Student: The target is a Myxococcales protein containing a thiol:disulfide interchange protein DsbD N-terminal domain. What site does our nanobody face?

Target sequence: MLAPAAAAHALAVLLAAQQLGLGFDGRVQVTSPSPLPVGAQGELSVTILDTPAEVTTLSVRLRSTQVVLPENRLSARDVVDPQASQPRVRARFQAPKVPGRYEVQGLVEYVTCDAERCRPRRSQVVWVVEATAAVGTP

Starting nanobody: QVQLQESGGGLVQAGGSLRLSCAASGSVVSIATLTWYRQAPGKQREWVATMAPAGDIAYASSVEGRFTLSRDNAKNTVYLQMNSLKPEDTAVYYCNLSLDFDSYWGQGTQVTVSS

Computed backbone of the complex, before any changes:
Amino acid sequence: MLAPAAAAHALAVLLAAQQLGLGFDGRVQVTSPSPLPVGAQGELSVTILDTPAEVTTLSVRLRSTQVVLPENRLSARDVVDPQASQPRVRARFQAPKVPGRYEVQGLVEYVTCDAERCRPRRSQVVWVVEATAAVGTP
Amino acid sequence: QVQLQESGGGLVQAGGSLRLSCAASGSVVSIATLTWYRQAPGKQREWVATMAPAGDIAYASSVEGRFTLSRDNAKNTVYLQMNSLKPEDTAVYYCNLSLDFDSYWGQGTQVTVSS
Repeated sequence: MLAPAAAAHALAVLLAAQQLGLGFDGRVQVTSPSPLPVGAQGELSVTILDTPAEVTTLSVRLRSTQVVLPENRLSARDVVDPQASQPRVRARFQAPKVPGRYEVQGLVEYVTCDAERCRPRRSQVVWVVEATAAVGTP
Repeated sequence: QVQLQESGGGLVQAGGSLRLSCAASGSVVSIATLTWYRQAPGKQREWVATMAPAGDIAYASSVEGRFTLSRDNAKNTVYLQMNSLKPEDTAVYYCNLSLDFDSYWGQGTQVTVSS
């Protein structure tokens, strides 16, 4: 019985490396998922780079025509590690069922403050989701 | 298409108070980012306060402690309570609502603070 080899392949697919990118204005950094099988669940994330500024009123909205987004309105409560100096928000998704490259659009809104004043920021971002042919034909 | 209508502006003496309202034409206030801006004659538009959909609020340092941003989701209305008003607060105040990649503006309401 070679169950360890089959488990290793499935695990390797799930551990595919994340892709990094920047938002349109350079104030945020997006992390697109590595390619994943059609219909598989994955995660995408964005990091606010305005450090040491204090980030408040964080809102992240997601939109896609073909990528399934169970959670498309995220807030400061969705920050992964609240002790980190640069807040990171993760969102779950399900890849489309047809192989291809797809986009998720994001709007990141927050207020950043320094010692002198606070400023509202609005950044548009894009993640790329690459769905690959299914493993194991139904 | 969300429409916004500000009201509650007027003339007030320094030290006085006003409450601005921004009524939205839909059940959107609970899920939008809500922002007040102001613009004095000859100046650039200045950010005043923002409430995120989750309810977290930030204020400009020039108004913190004097202004309070709130919302009433049942009435689809955003409020700006302005206390301890100063002549420097004189401006047209604009309500902005950001929803799902769209941004909506009211036409503004004049606030004039006399010394």

Tutor: Mostly beta strands, where nonpolar side chains lie among several arginines. Every structure and outcome here is predicted, and none comes from a binding measurement. Numbering runs sequentially along each chain, without an antibody scheme.

At the start, the binder's framework Trp47 rests on target Val111, Cys118 and Pro120. Binder Thr33 and Ser98 hydrogen-bond to target Glu109, binder Asp100 forms a salt bridge with target Arg73, and binder Phe101 lies across the strands carrying target Arg61 and Leu107.

Student: The first round is in CDR2. True or false: Ala52 to Tyr would cost the binder some of its binding.

Tutor: True, a large loss is predicted. Alanine sits against target Thr57, whereas the tyrosine variant has no reliable pose. The ring may be too big for the space.

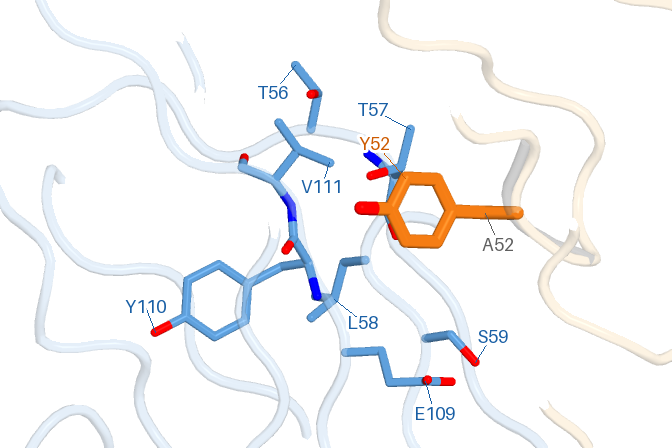
Ala52 to Tyr, laid onto the earlier pose near target Thr57, Leu58 and Ser59, with the old side chain gray, the new one orange and target residues blue. These views use one predicted model apiece and draw its polar contacts as dashes; the text goes by what most predictions agree on, which may be fewer bonds.

Student: How does binding shift, if at all, with Asp56 to Val, also in CDR2?

Tutor: It shifts sharply downward in the prediction. Aspartate touches target Thr57, and with valine the complex cannot be placed confidently. Losing the charge or adding a branch beside the backbone could be responsible.

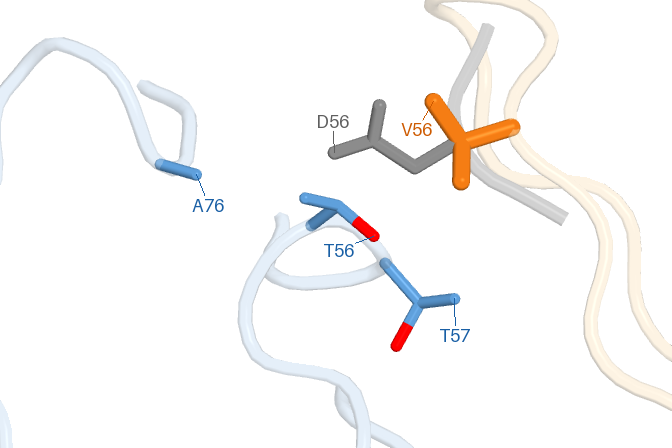
Asp56 to Val, with target Thr56, Thr57 and Ala76.

Student: I only have budget for variants that improve binding. Does Ala32 to Met in CDR1 qualify?

Tutor: It doesn't; predicted binding goes far down. Alanine just grazes target Arg61, and methionine finds no lasting partner, so its extra bulk apparently buys nothing. The starting design is still the current lead.

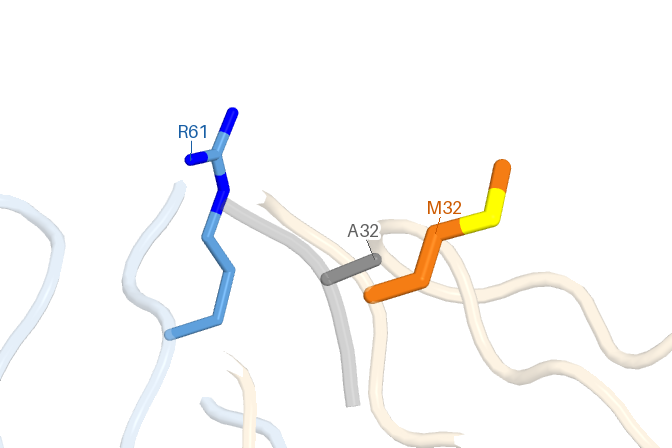
Ala32 to Met, with target Arg61.

Student: Next door, does Ile31 to Leu make a poorer binder than the current lead?

Tutor: No, it is predicted to be a better one, and it becomes the current lead. Both isomers lean on target Arg73, so the contacts don't explain the gain.

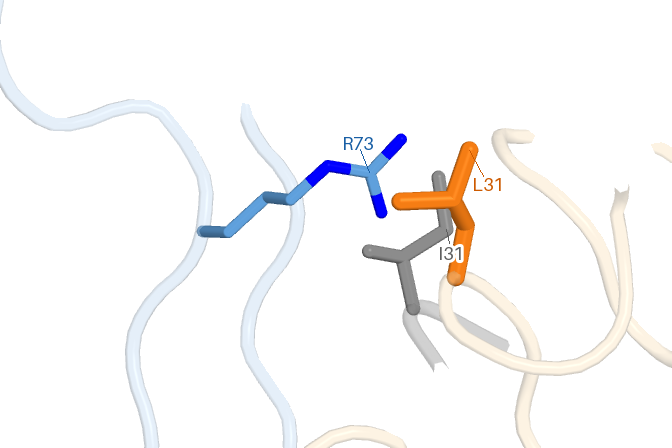
Ile31 to Leu, with target Arg73.

Student: Would Ser98 to Thr in CDR3 be a step backward?

Tutor: Yes, modelled binding worsens. In the current lead, serine hydrogen-bonds to target Glu109 and Arg122. Threonine only presses against Glu109, perhaps because its added methyl turns the hydroxyl away from those partners.

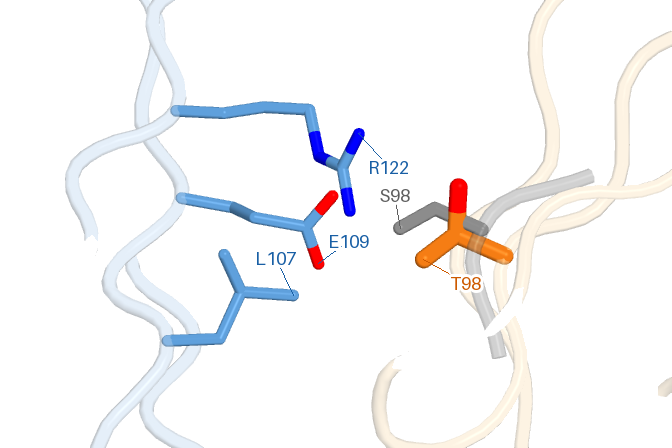
Ser98 to Thr, with target Leu107, Glu109 and Arg122.

Student: True or false: Phe101 to Tyr, also in CDR3, would cost some binding.

Tutor: True, and the computed loss is large. Phenylalanine covers target Arg61 through Arg63 and Gln105 through Leu107, while its backbone hydrogen-bonds to target Arg122. Tyrosine gains hydrogen bonds to the target backbone at Arg61, Gln105, Gly106 and Leu107, but loses the Arg122 bond and the packing against Arg61 and Leu62. The new bonds may not repay the cost of stripping water from a hydroxyl.

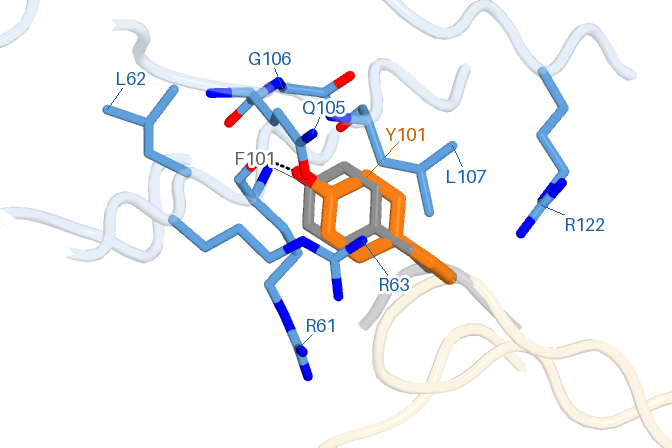
Phe101 to Tyr, with target Arg61 through Arg63, Gln105 through Leu107, and Arg122.

Student: Back in CDR2, which way does binding move, if at all, with Asp56 to Ile?

Tutor: Steeply downward, by prediction. Aspartate's contact with target Thr57 again gives way to an uncertain pose. Two branched, nonpolar replacements fare alike, suggesting that this position needs aspartate's polarity or shape.

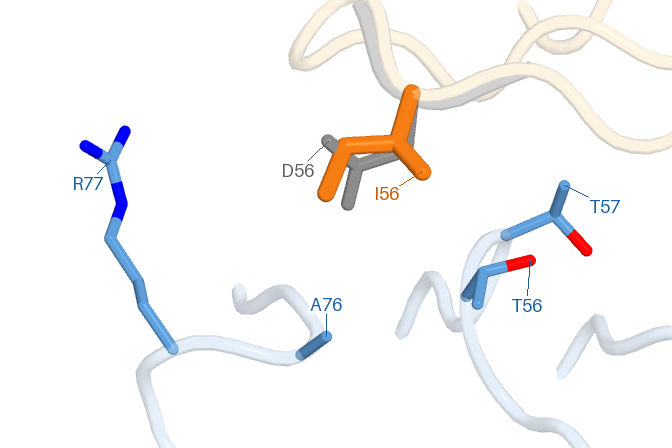
Asp56 to Ile, with target Thr56, Thr57, Ala76 and Arg77.

Student: If I pay only for improvements, does the binder's Phe101 to His qualify?

Tutor: It doesn't; expected binding falls a long way. The variant has no trustworthy pose to inspect. Histidine's smaller, more polar ring is probably a poor match for the target surface around Gly106 and Leu107 that phenylalanine covers.

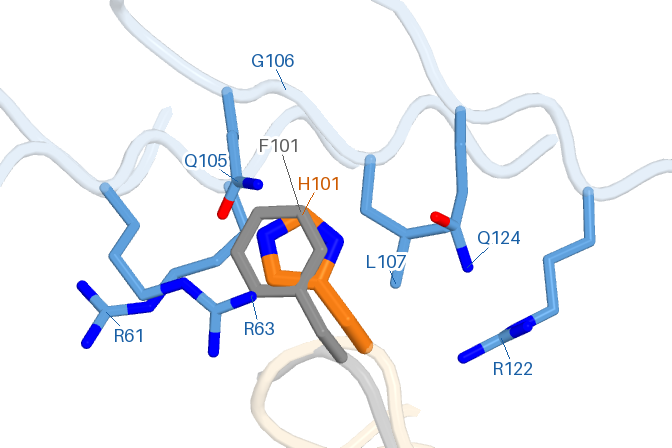
Phe101 to His, laid onto the earlier pose near target Arg61, Arg63, Gly106 and Leu107.

Student: Is the Ser103 to Asp variant, in CDR3, a poorer binder than the current lead?

Tutor: Yes, it is modelled as poorer. Serine only brushes target Arg122, while aspartate forms a salt bridge with it. That sounds attractive, but both charges must shed some water to pair, which may cost more here than it returns.

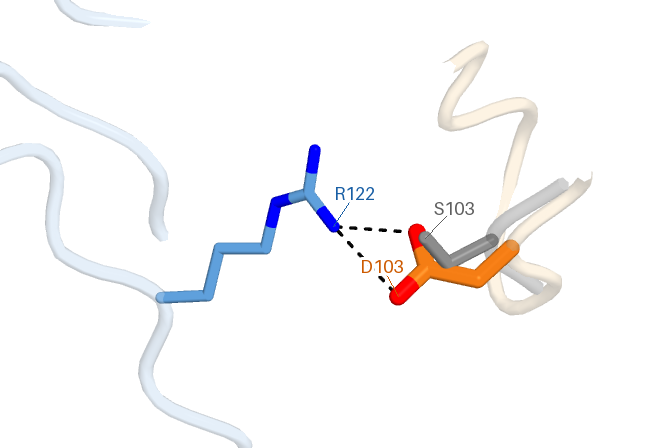
Ser103 to Asp, with target Arg122.

Student: Would Ser103 to Leu be a step backward for this binder?

Tutor: No, a predicted step forward, and Leu103 joins Leu31 in the current lead. Leucine settles against target Arg122, which serine hardly reaches, although binder Phe101 loses contact with target Leu62. Arginine has a hydrocarbon stem and a flat face, and either could suit a nonpolar neighbour.

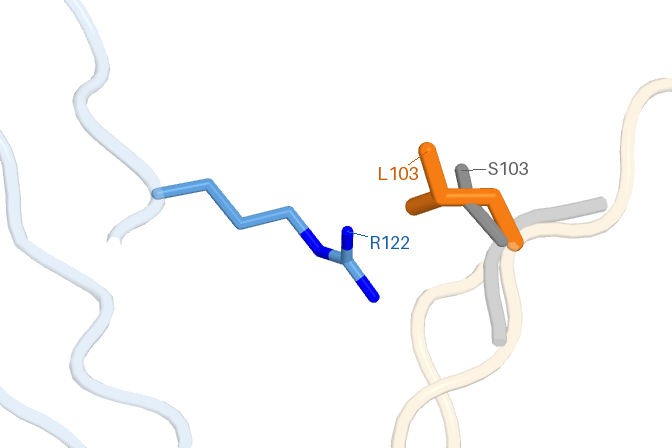
Ser103 to Leu, with target Arg122.

Student: True or false: Leu31 to Ser in CDR1 would give up some binding.

Tutor: False; predicted binding is about the same, and leucine stays. Leucine rests on target Arg73 and makes a backbone hydrogen bond to target Arg61. Serine trades both for a backbone bond to Arg73, so a large nonpolar side chain seems dispensable here.

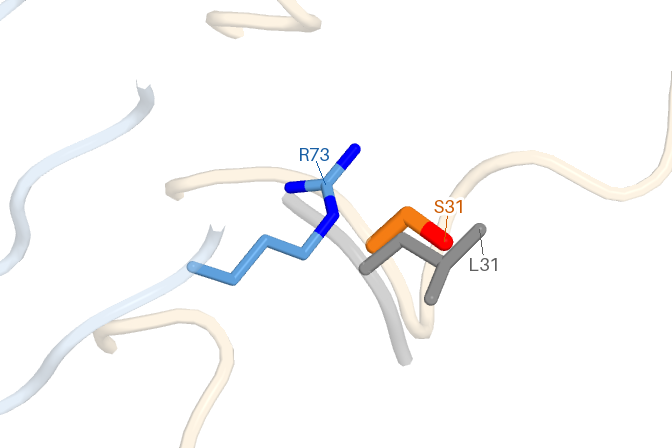
Leu31 to Ser, with target Arg73.

Student: How does binding shift, if at all, with Ala52 to Thr in CDR2?

Tutor: It shifts downward in the model. Threonine touches target Thr57 as alanine does, but other contacts change. Binder Asp56 moves from target Thr57 to Thr56, binder Thr50 leaves target Val111, and binder Leu31 no longer rests on target Arg73. Accommodating the hydroxyl may disturb the fit.

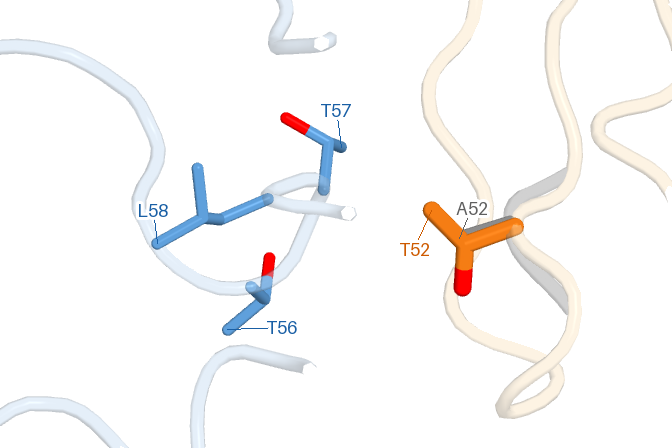
Ala52 to Thr, with target Thr56, Thr57 and Leu58.

Student: The next round returns binder Leu31 to Ile. Does that earn a place in my improvements-only budget?

Tutor: It doesn't; computed binding is roughly flat, so leucine remains. Isoleucine keeps the contact with target Arg73 without the backbone bond to target Arg61. Leucine's earlier advantage doesn't reappear with Leu103 present, so I would read little into it.

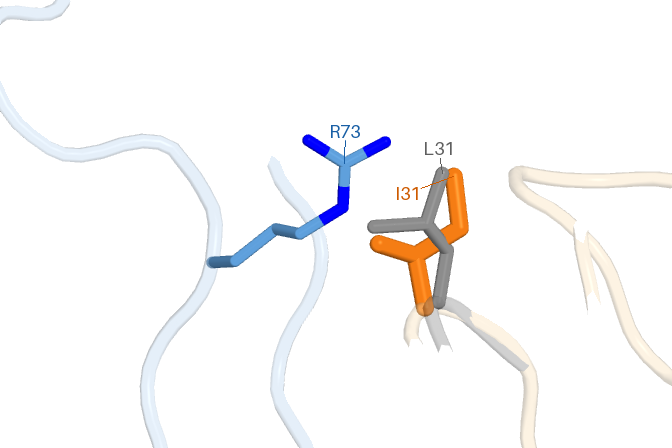
Leu31 to Ile, with target Arg73.

Student: With Leu103 now in the binder, does Phe101 to Tyr bind more poorly than the current lead?

Tutor: Yes, it is predicted to, though the drop is smaller than before. Tyrosine makes the same bonds to the target backbone, and this time keeps the bond to target Arg122 and reaches target Gln124. It still loses phenylalanine's packing against Arg61. The patch seems to prefer a plain ring.

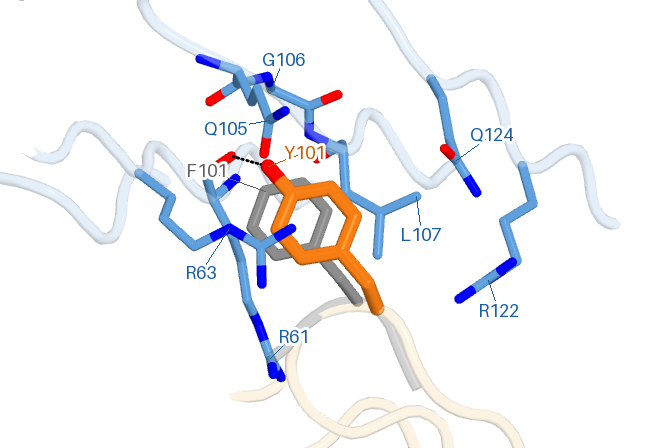
Phe101 to Tyr, with target Arg61, Arg63, Gln105 through Leu107, Arg122 and Gln124.

Student: Would Leu103 to Val set this binder back?

Tutor: No, the prediction is more like standing still, and leucine is kept. Valine also lies against target Arg122, while binder Asp56 swaps its packing against target Thr57 for a hydrogen bond to that residue's backbone. A smaller nonpolar side chain appears sufficient.

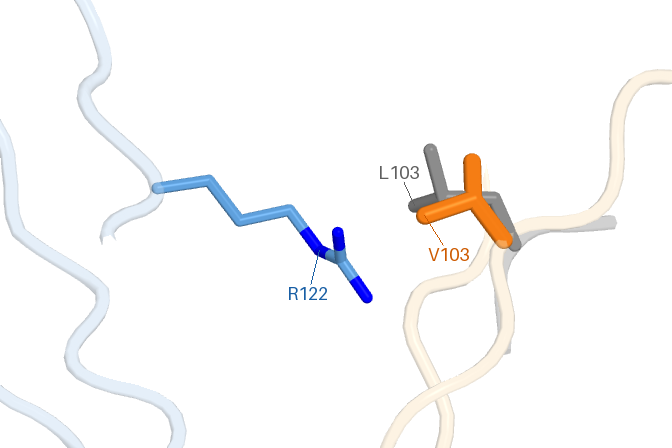
Leu103 to Val, with target Arg122.

Student: True or false: Ala52 to Val in CDR2 would cost the binder some binding.

Tutor: False; it gains predicted binding and becomes the current lead. Alanine reaches only target Thr57, while valine spans Thr57, Leu58 and Ser59. Binder Asp56 moves from Thr57 to target Thr56 and forms a salt bridge with target Arg77, and binder Ala58 picks up Thr57. Valine is shaped like threonine with a methyl for the hydroxyl, so this spot seems to reward modest bulk when it is nonpolar.

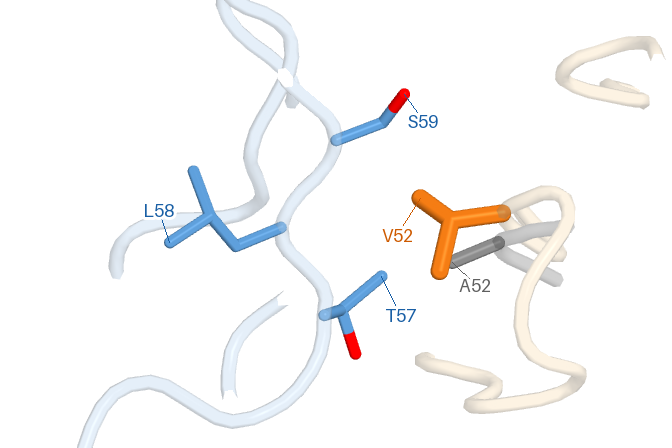
Ala52 to Val, with target Thr57, Leu58 and Ser59.

Student: What shift in binding, if any, comes with Leu103 to Thr in CDR3?

Tutor: A large downward one is predicted. Both side chains lie against target Arg122, so the contacts alone don't account for it. Since similarly shaped valine is tolerated in the previous lead, the polar hydroxyl is a plausible cause.

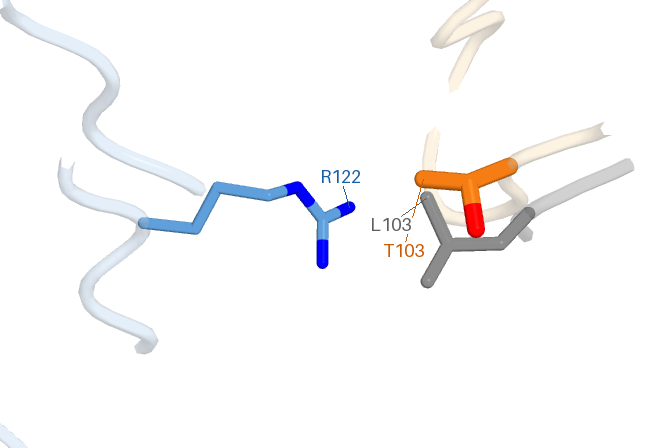
Leu103 to Thr, with target Arg122.

Student: Which design comes out best overall?

Tutor: The one with three substitutions: Ile31 to Leu, Ala52 to Val and Ser103 to Leu. It is predicted to bind far better than the start, with a confidently modelled interface.

Final nanobody: QVQLQESGGGLVQAGGSLRLSCAASGSVVSLATLTWYRQAPGKQREWVATMVPAGDIAYASSVEGRFTLSRDNAKNTVYLQMNSLKPEDTAVYYCNLSLDFDLYWGQGTQVTVSS

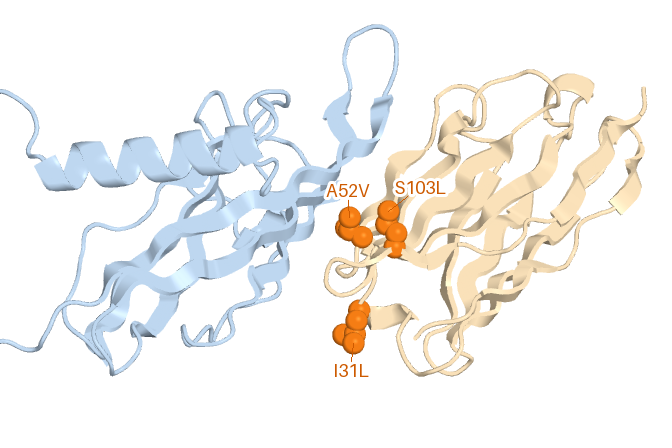
The whole final complex, with the target pale blue, the binder pale orange and the side chains that differ from the start as orange spheres.

Student: So what does this target want from a binder?

Tutor: The predictions favor nonpolar side chains of fitting size: phenylalanine at binder position 101 across the strands bearing target Arg61 and Leu107, valine at 52 along target Thr57 through Ser59, and leucine or valine at 103 against target Arg122.

They also favor keeping binder Ser98 for its hydrogen bonds to target Glu109 and Arg122, binder Asp56 near target Arg77, and a small alanine at binder position 32. Position 31 is more forgiving. Binder Trp47, Thr50 and Ala58 gather around target Val111, binder Thr33 bonds to target Glu109, and binder Asp100 pairs with target Arg61 and Arg73, though no round tests these positions.

In the binder, the predictions argue against tyrosine or threonine at 52, methionine at 32, branched nonpolar residues at 56, threonine at 98, more polar rings at 101, and aspartate or threonine at 103, even where the substitution adds a hydrogen bond or salt bridge.